# A nanobody interface with PTS lactose/cellobiose transporter subunit IIA

The starting design was a 114-residue nanobody set against a helical face of PTS lactose/cellobiose transporter subunit IIA from Erysipelotrichia. All structures and effects described here were predicted, and none was measured.

Target sequence: MHGLELISFKIINHVGAARDKFIEAIAAAKKNDFPLAEKLLKEGEAQFIIGHRAHTELIQQDVRSESVVMSLLLTHAQDQLMSAEAFKIIASELIDVYKRINNV

Starting nanobody: QVQLVESGGGLVQVGGSLRLSCVVSGSDFSFSFIGWYRQAPGKRREMVADILSDNFRIYAGSVKGRFTISRDNAKKTSYLQMNNVKPEDTGVYYCRLLTDDEYWGQGTQVTVSS

Folding the sequences together gives this model.
Amino acid sequence: MHGLELISFKIINHVGAARDKFIEAIAAAKKNDFPLAEKLLKEGEAQFIIGHRAHTELIQQDVRSESVVMSLLLTHAQDQLMSAEAFKIIASELIDVYKRINNV
Amino acid sequence: QVQLVESGGGLVQVGGSLRLSCVVSGSDFSFSFIGWYRQAPGKRREMVADILSDNFRIYAGSVKGRFTISRDNAKKTSYLQMNNVKPEDTGVYYCRLLTDDEYWGQGTQVTVSS
Repeated sequence: MHGLELISFKIINHVGAARDKFIEAIAAAKKNDFPLAEKLLKEGEAQFIIGHRAHTELIQQDVRSESVVMSLLLTHAQDQLMSAEAFKIIASELIDVYKRINNV
Repeated sequence: QVQLVESGGGLVQVGGSLRLSCVVSGSDFSFSFIGWYRQAPGKRREMVADILSDNFRIYAGSVKGRFTISRDNAKKTSYLQMNNVKPEDTGVYYCRLLTDDEYWGQGTQVTVSS
């Protein structure tokens, strides 16, 4: 097992799960189910933290000599992290917007 | 127990096509990376193609444009479609599953004849 591949696996799976939860949270807020929206947001944040910790491990690695294939995997992991972080912010903001629309 | 069973190997003429299958049991296939590796006699095992849990696909440069990897999570199966095969594609093809651990199949022989 290549250590960088395992780190990439952890990032991709955990931030993917986080992003799924953030999208579900937005959907719950659209239906005015704010307790569910907040629960899903917290679950997504917990998953995001796990992926972010794995990314911190990646930053500590020397990847200069890695193959093109490994470089593509590492780049994909970084792209998915950034996507999930954006959805974290967007979900939080949209929940606030739906609350304001409904005077909550 | 996690088990990986490859099938579909055999003899194929240069320029021909072959489809390999890998059936996985005993794991959470949906949250895994699954890939295909190959080994020619006297050579290192090398990555051929990988498909990630989010369906992102990675190919070795030597097979890009000729091979296609796919997965069917409902059937817990990965496929490797090999088109326009070349003599250098000859080898034992292994399925690999990556979860928190790494699992390998027993391999299936592919022989490309001219």

Numbering runs sequentially along each chain, without an antibody scheme. The nanobody's CDR1 lay against target Phe9, Ile12 and Asn13, CDR2 reached from target Asn13 across to Val69, Leu72, Leu73 and His76, and CDR3 covered target Met1, Glu5 and Phe9. Each candidate carried nanobody replacements made in the best design so far and was compared with it.

## The helical face and its N-terminal edge

The first candidate carried Phe31→Ser + Phe33→Leu + Asp101→Glu. In CDR1, the Phe31 backbone had hydrogen-bonded to target Asn13 and Phe33 had packed against target Phe9 and Ile12, while Asp101 in CDR3 grazed target Met1. Predicted affinity decreased. The backbone bond survived, but Glu101 made no steady contact and the smaller Leu33 missed target Ile12, suggesting poorer hydrophobic coverage.

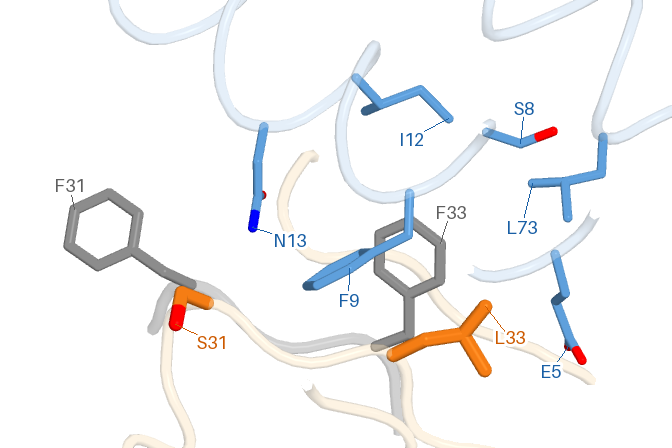
Phe33→Leu and Phe31→Ser near target Phe9, Ile12 and Asn13, with old side chains gray, new ones orange and target residues blue. Dashes in these pictures mark polar contacts in a single prediction; the discussion ignores those that don't recur across predictions.

Leu52→Gln + Asp54→Asn + Ile58→Leu altered CDR2. Leu52 had contacted target Leu73, Asp54 had hydrogen-bonded to target His76, and Ile58 had rested on target Val69, Leu72 and Leu73. Predicted affinity decreased sharply, and the nanobody could not be placed reliably. Added polarity at 52 or lost charge at 54 may have been responsible.

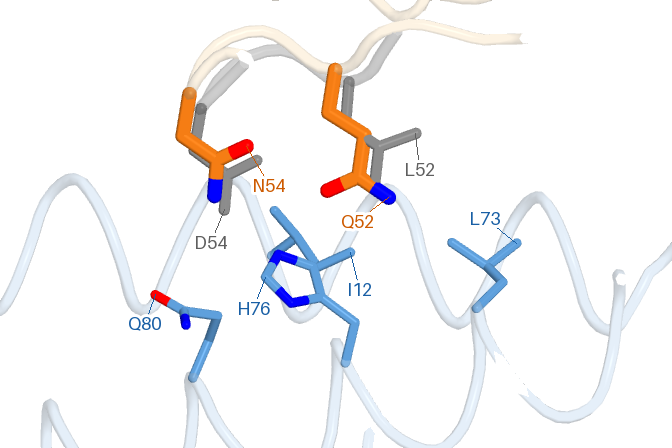
Leu52→Gln and Asp54→Asn, overlaid on the earlier pose, near target Leu73 and His76.

Phe31→Trp + Ser53→Tyr changed both hydrogen-bond partners of target Asn13. A large decrease in predicted affinity followed, with no dependable pose. Tyrosine may have been too long to reproduce serine's close approach.

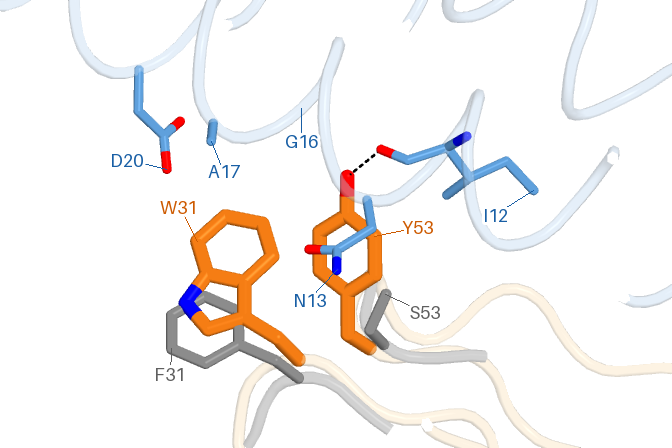
Phe31→Trp and Ser53→Tyr near target Ile12 and Asn13.

In CDR3, Arg96→Lys + Thr99→Met replaced the salt-bridge partner of target Glu5 and a residue that brushed target Leu6 and Phe9. Predicted affinity increased, making this the best design so far. Lys96 kept the bridge, and Met99 remained peripheral. Nanobody Glu102 gained a hydrogen bond to target His2, while Leu98 left target Met1. Both shifts had also occurred in the first candidate, so the contacts did not explain the gain.

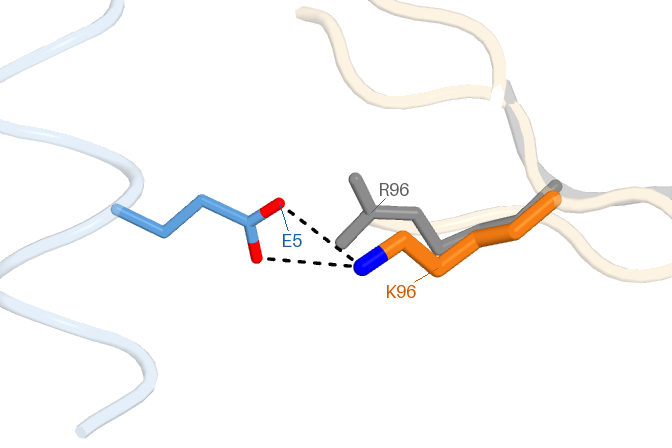
Arg96→Lys beside target Glu5.

## Around target Ile12, Asn13 and His76

Phe33→Val + Ile58→Pro involved two packing residues, the first now on target Ser8, Phe9 and Ile12, the second on target Val69, Leu72 and Leu73. Predicted affinity decreased steeply, and the pose became uncertain. Valine has little reach, and proline may have distorted the strand at the end of CDR2.

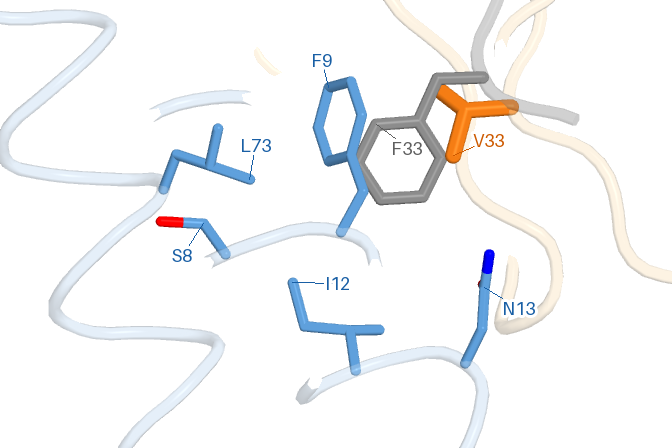
Phe33→Val near target Ser8, Phe9 and Ile12.

With Ser53→Tyr + Asp54→Tyr, the residues hydrogen-bonded to target Asn13 and His76 became aromatic. The decrease in predicted affinity was large, and no reliable arrangement emerged. Two rings probably fitted poorly in a turn suited to short polar groups.

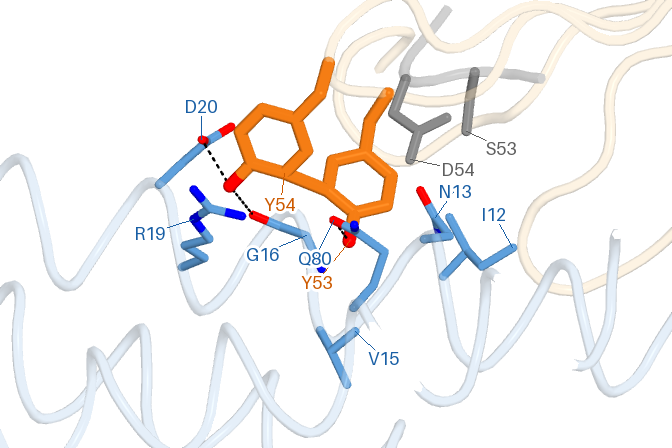
Ser53→Tyr and Asp54→Tyr near target Asn13, Arg19 and Asp20.

Asp54→Glu + Phe56→Leu changed both residues packed against target His76. Predicted affinity decreased greatly, leaving the placement unresolved. The charge was retained, so the acid's extra length or the missing ring may have mattered.

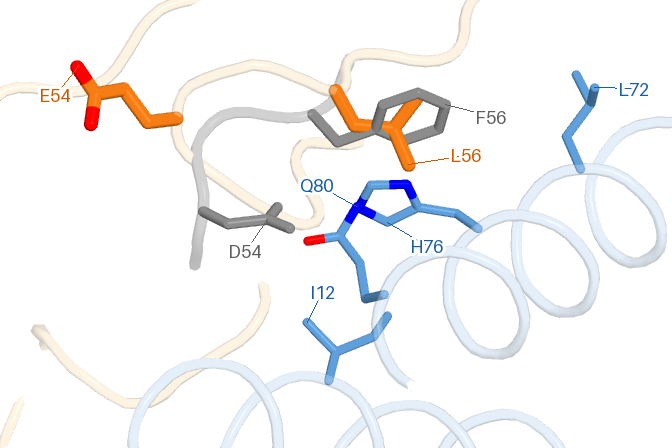
Asp54→Glu and Phe56→Leu, overlaid on the earlier pose, near target His76.

Ser32→Ile + Phe56→Glu replaced a CDR1 residue skimming target Phe9 and the ring on target His76. Again predicted affinity decreased sharply, without a trustworthy pose. Glutamate would offer less packing surface and add negative charge near nanobody Asp54.

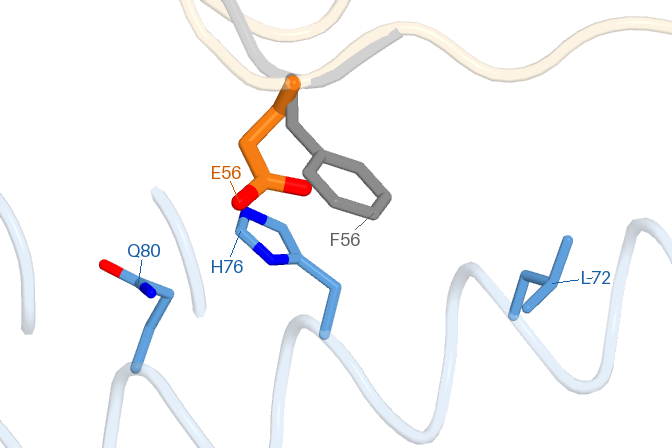
Phe56→Glu, overlaid on the earlier pose, near target Leu72 and His76.

Phe31→Tyr + Phe33→Ser altered the backbone partner of target Asn13 and the ring covering target Ser8, Phe9 and Ile12. This brought a large decrease in predicted affinity and an uncertain complex. Serine probably left the hydrophobic patch uncovered.

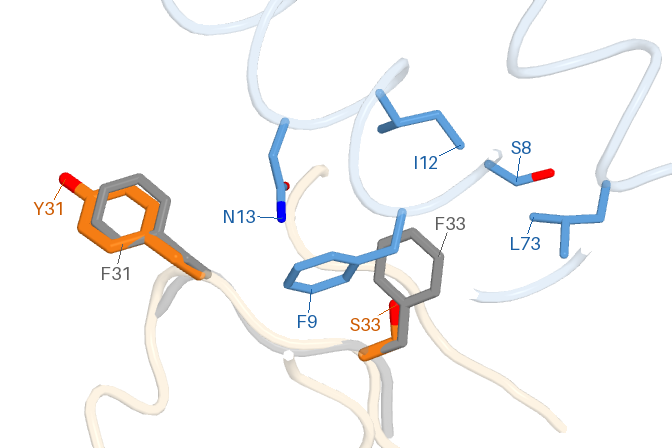
Phe31→Tyr and Phe33→Ser, overlaid on the earlier pose, near target Phe9, Ile12 and Asn13.

In Ser53→Asp + Leu98→Pro, the serine had bonded to target Asn13 and the CDR3 leucine had packed against target Glu5 and Phe9. Predicted affinity decreased heavily, and no convincing pose was found. Proline may have reshaped CDR3, and aspartate placed a second acid beside nanobody Asp54.

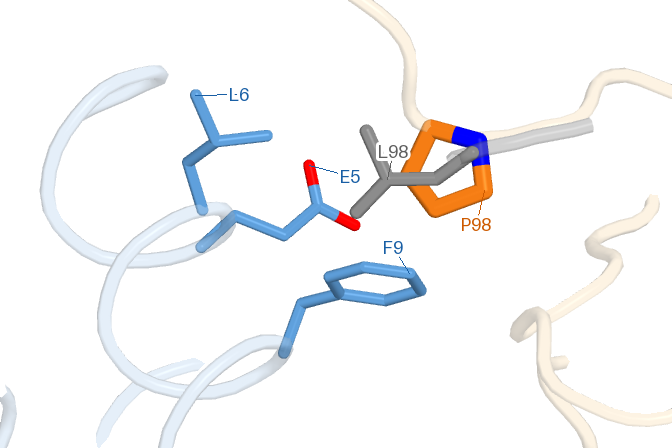
Leu98→Pro, overlaid on the earlier pose, near target Glu5 and Phe9.

Ser53→Lys + Met99→Lys put positive charges at the bond to target Asn13 and at the fringe of target Leu6 and Phe9. Predicted affinity decreased by a wide margin, with the placement in doubt. Lysine was plausibly too long at 53 and too polar at 99.

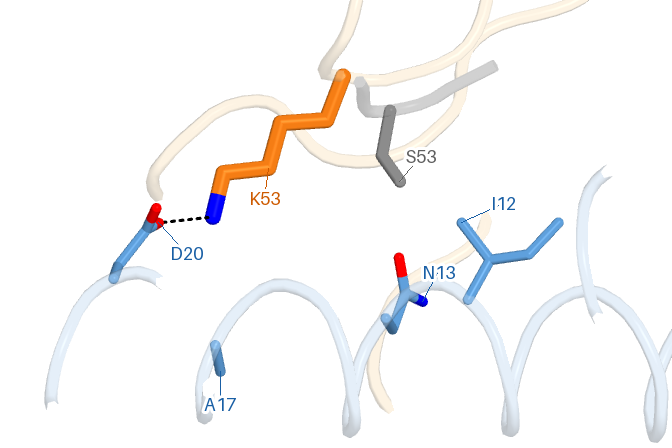
Ser53→Lys near target Asn13 and Asp20.

Phe33→Met + Leu52→Phe changed the residue on target Ser8, Phe9 and Ile12 and the one now touching target Leu73 and His76. The result was a steep decrease in predicted affinity and no settled pose. Both replacements were hydrophobic, which suggested that shape also mattered.

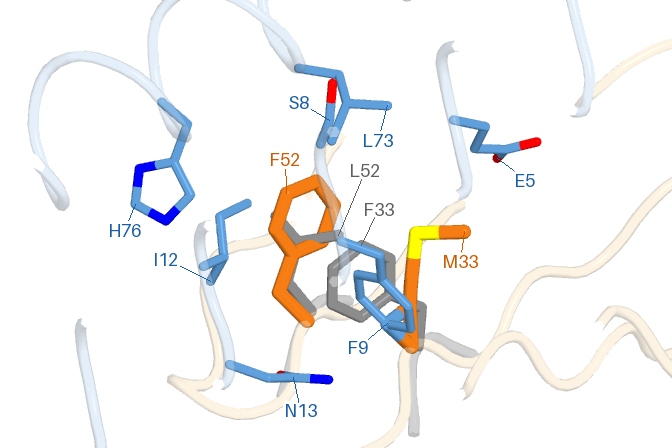
Leu52→Phe and Phe33→Met near target Phe9, Ile12, Leu73 and His76.

## The surroundings of target Glu5 and Phe9

Phe31→Lys + Asp50→Glu involved the backbone partner of target Asn13 and a CDR2 acid near the like-charged target Glu5. Predicted affinity increased, and this became the best design so far. Both relationships persisted, while nanobody Ile58 lost touch with target Leu72, so the contacts offered no explanation. A backbone bond can, however, survive a very different side chain.

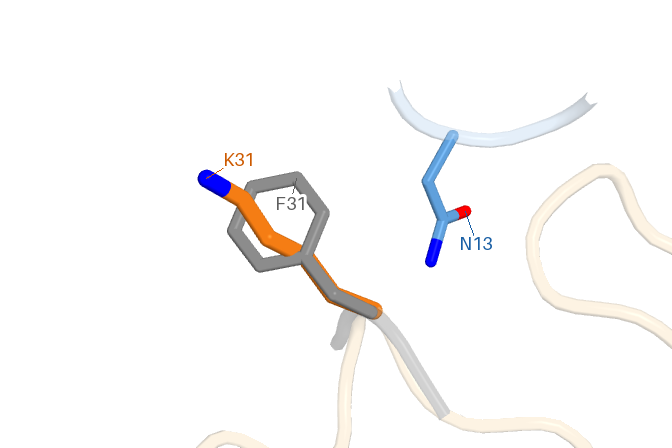
Phe31→Lys beside target Asn13.

Ser32→Glu + Tyr59→Phe replaced residues that only grazed target Phe9 and Val69, respectively. Predicted affinity decreased. Glu32 found no steady partner, Phe59 stayed marginal, and the pose shifted. Nanobody Phe33 gained target Asn13, and Leu52 moved from target Leu73 to Phe9 and Ile12. Lys31 lost its backbone bond and framework Met47 left target Val69, losses that probably outweighed the new packing.

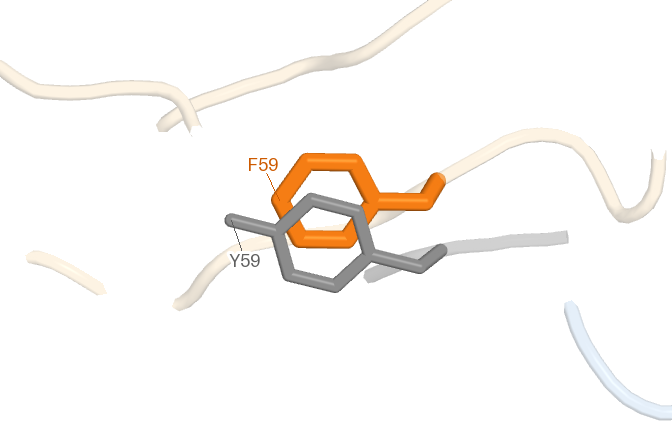
Tyr59→Phe, with no target residue close enough to be drawn.

Asp54→Val + Lys96→Glu + Leu98→Trp changed the hydrogen bond to target His76, the salt bridge to target Glu5 and the packing on target Glu5 and Phe9. Predicted affinity decreased drastically, and no pose was credible. Valine's side chain cannot hydrogen-bond, glutamate would repel target Glu5, and tryptophan may have added crowding.

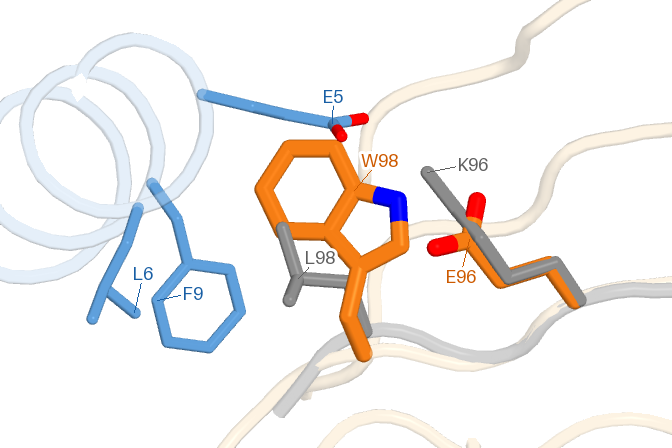
Leu98→Trp and Lys96→Glu, overlaid on the earlier pose, near target Glu5 and Phe9.

Lys31→Ser + Phe33→Met revisited the backbone bond to target Asn13 and the ring on target Ser8, Phe9 and Ile12. A large decrease in predicted affinity resulted. Ser31 merely brushed target Phe9 and Asn13, and Met33 lay on target Glu5 and Phe9, away from Ile12. Since Ser31 had previously kept the bond, methionine may have unsettled the loop.

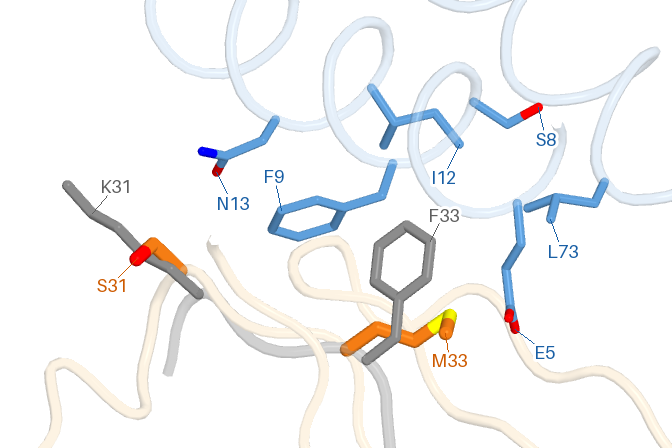
Phe33→Met and Lys31→Ser near target Glu5, Phe9, Ile12 and Asn13.

Ser53→Phe + Leu98→Met replaced a hydrogen-bond partner of target Asn13 and the leucine on target Glu5 and Phe9. Predicted affinity decreased severely, with no reliable placement. Losing the small hydroxyl-bearing side chain seemed the likelier cause, although methionine could have contributed.

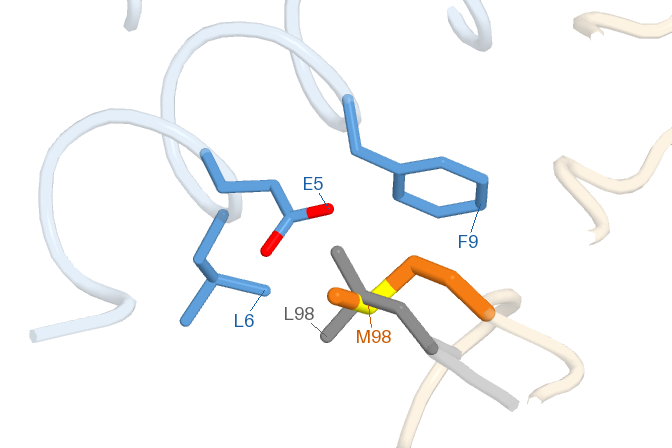
Leu98→Met near target Glu5, Leu6 and Phe9.

## The hydrophobic patches at target Leu73 and Phe9

In Phe56→Tyr + Ile58→Leu + Met99→Leu, the original residues had respectively packed on target His76, rested on target Val69 and Leu73, and skimmed target Leu6 and Phe9. Predicted affinity increased, giving a new best design so far. Tyr56 kept a ring on target His76, Leu58 regained target Leu72, and Leu99 packed against target Phe9. Fuller hydrophobic contact probably helped, though no single replacement could be credited.

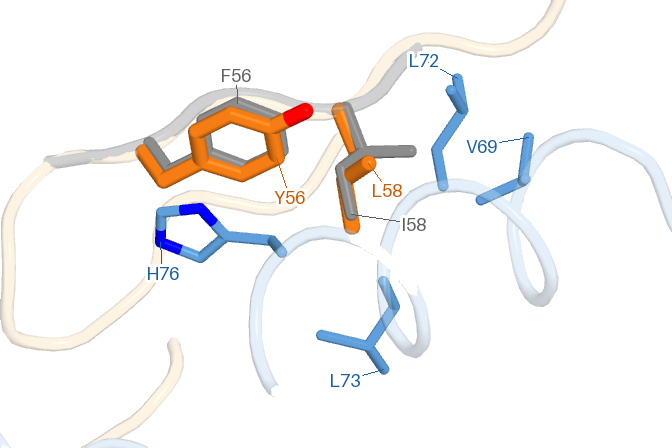
Ile58→Leu and Phe56→Tyr near target Val69, Leu72, Leu73 and His76.

Phe33→Leu + Leu99→Tyr changed two residues packed on target Phe9, of which Phe33 also reached target Ile12. Predicted affinity decreased sharply. Leu33 again missed target Ile12, and Tyr99 only grazed target Leu6 and Phe9. New contacts from nanobody Ser53 to target Phe9 and from Leu98 to target Leu6 apparently did not compensate.

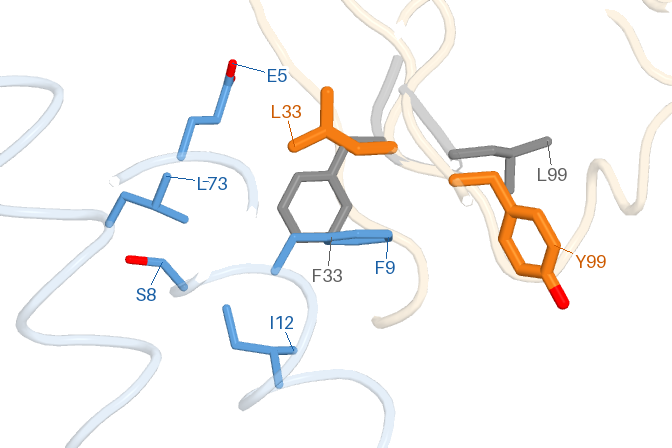
Phe33→Leu and Leu99→Tyr near target Phe9 and Ile12.

## The interface as a whole

The best design overall carried Phe31→Lys + Asp50→Glu + Phe56→Tyr + Ile58→Leu + Arg96→Lys + Thr99→Leu. Its interface was modelled with confidence, and its predicted affinity was far above that of the starting design.

Final nanobody: QVQLVESGGGLVQVGGSLRLSCVVSGSDFSKSFIGWYRQAPGKRREMVAEILSDNYRLYAGSVKGRFTISRDNAKKTSYLQMNNVKPEDTGVYYCKLLLDDEYWGQGTQVTVSS

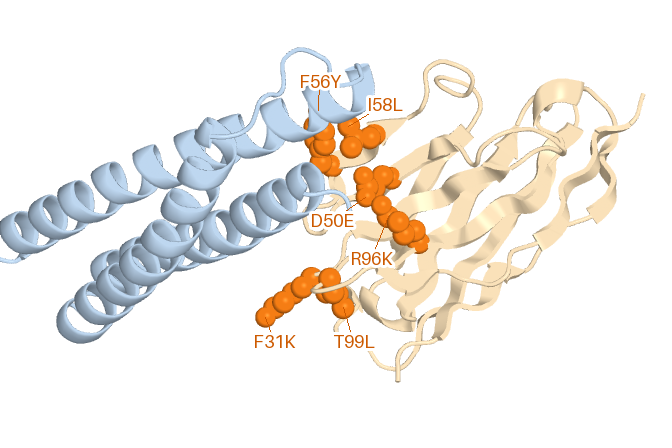
The final complex, with the target pale blue, the nanobody pale orange and side chains that differ from the start as orange spheres.

Because replacements always came in groups, the preferences at individual positions remained inferences. The predictions favored nanobody Phe33 spanning target Phe9 and Ile12, flanked by leucines at 98 and 99. On the neighboring patch, they favored nanobody Leu52 against target Leu73, leucine or isoleucine at 58 over target Val69, Leu72 and Leu73, and an aromatic ring at 56 against target His76.

The preferred polar partners were nanobody Ser53 for target Asn13, Asp54 for target His76 and a positive side chain at 96 for target Glu5. Nanobody position 31 bonded through its backbone and accommodated lysine, and an acid at 50 was tolerated despite the nearby target Glu5. The predictions argued against giving up the ring at 33, enlarging Ser53, altering Asp54 even conservatively, reversing the charge at 96 or introducing proline at 58 or 98.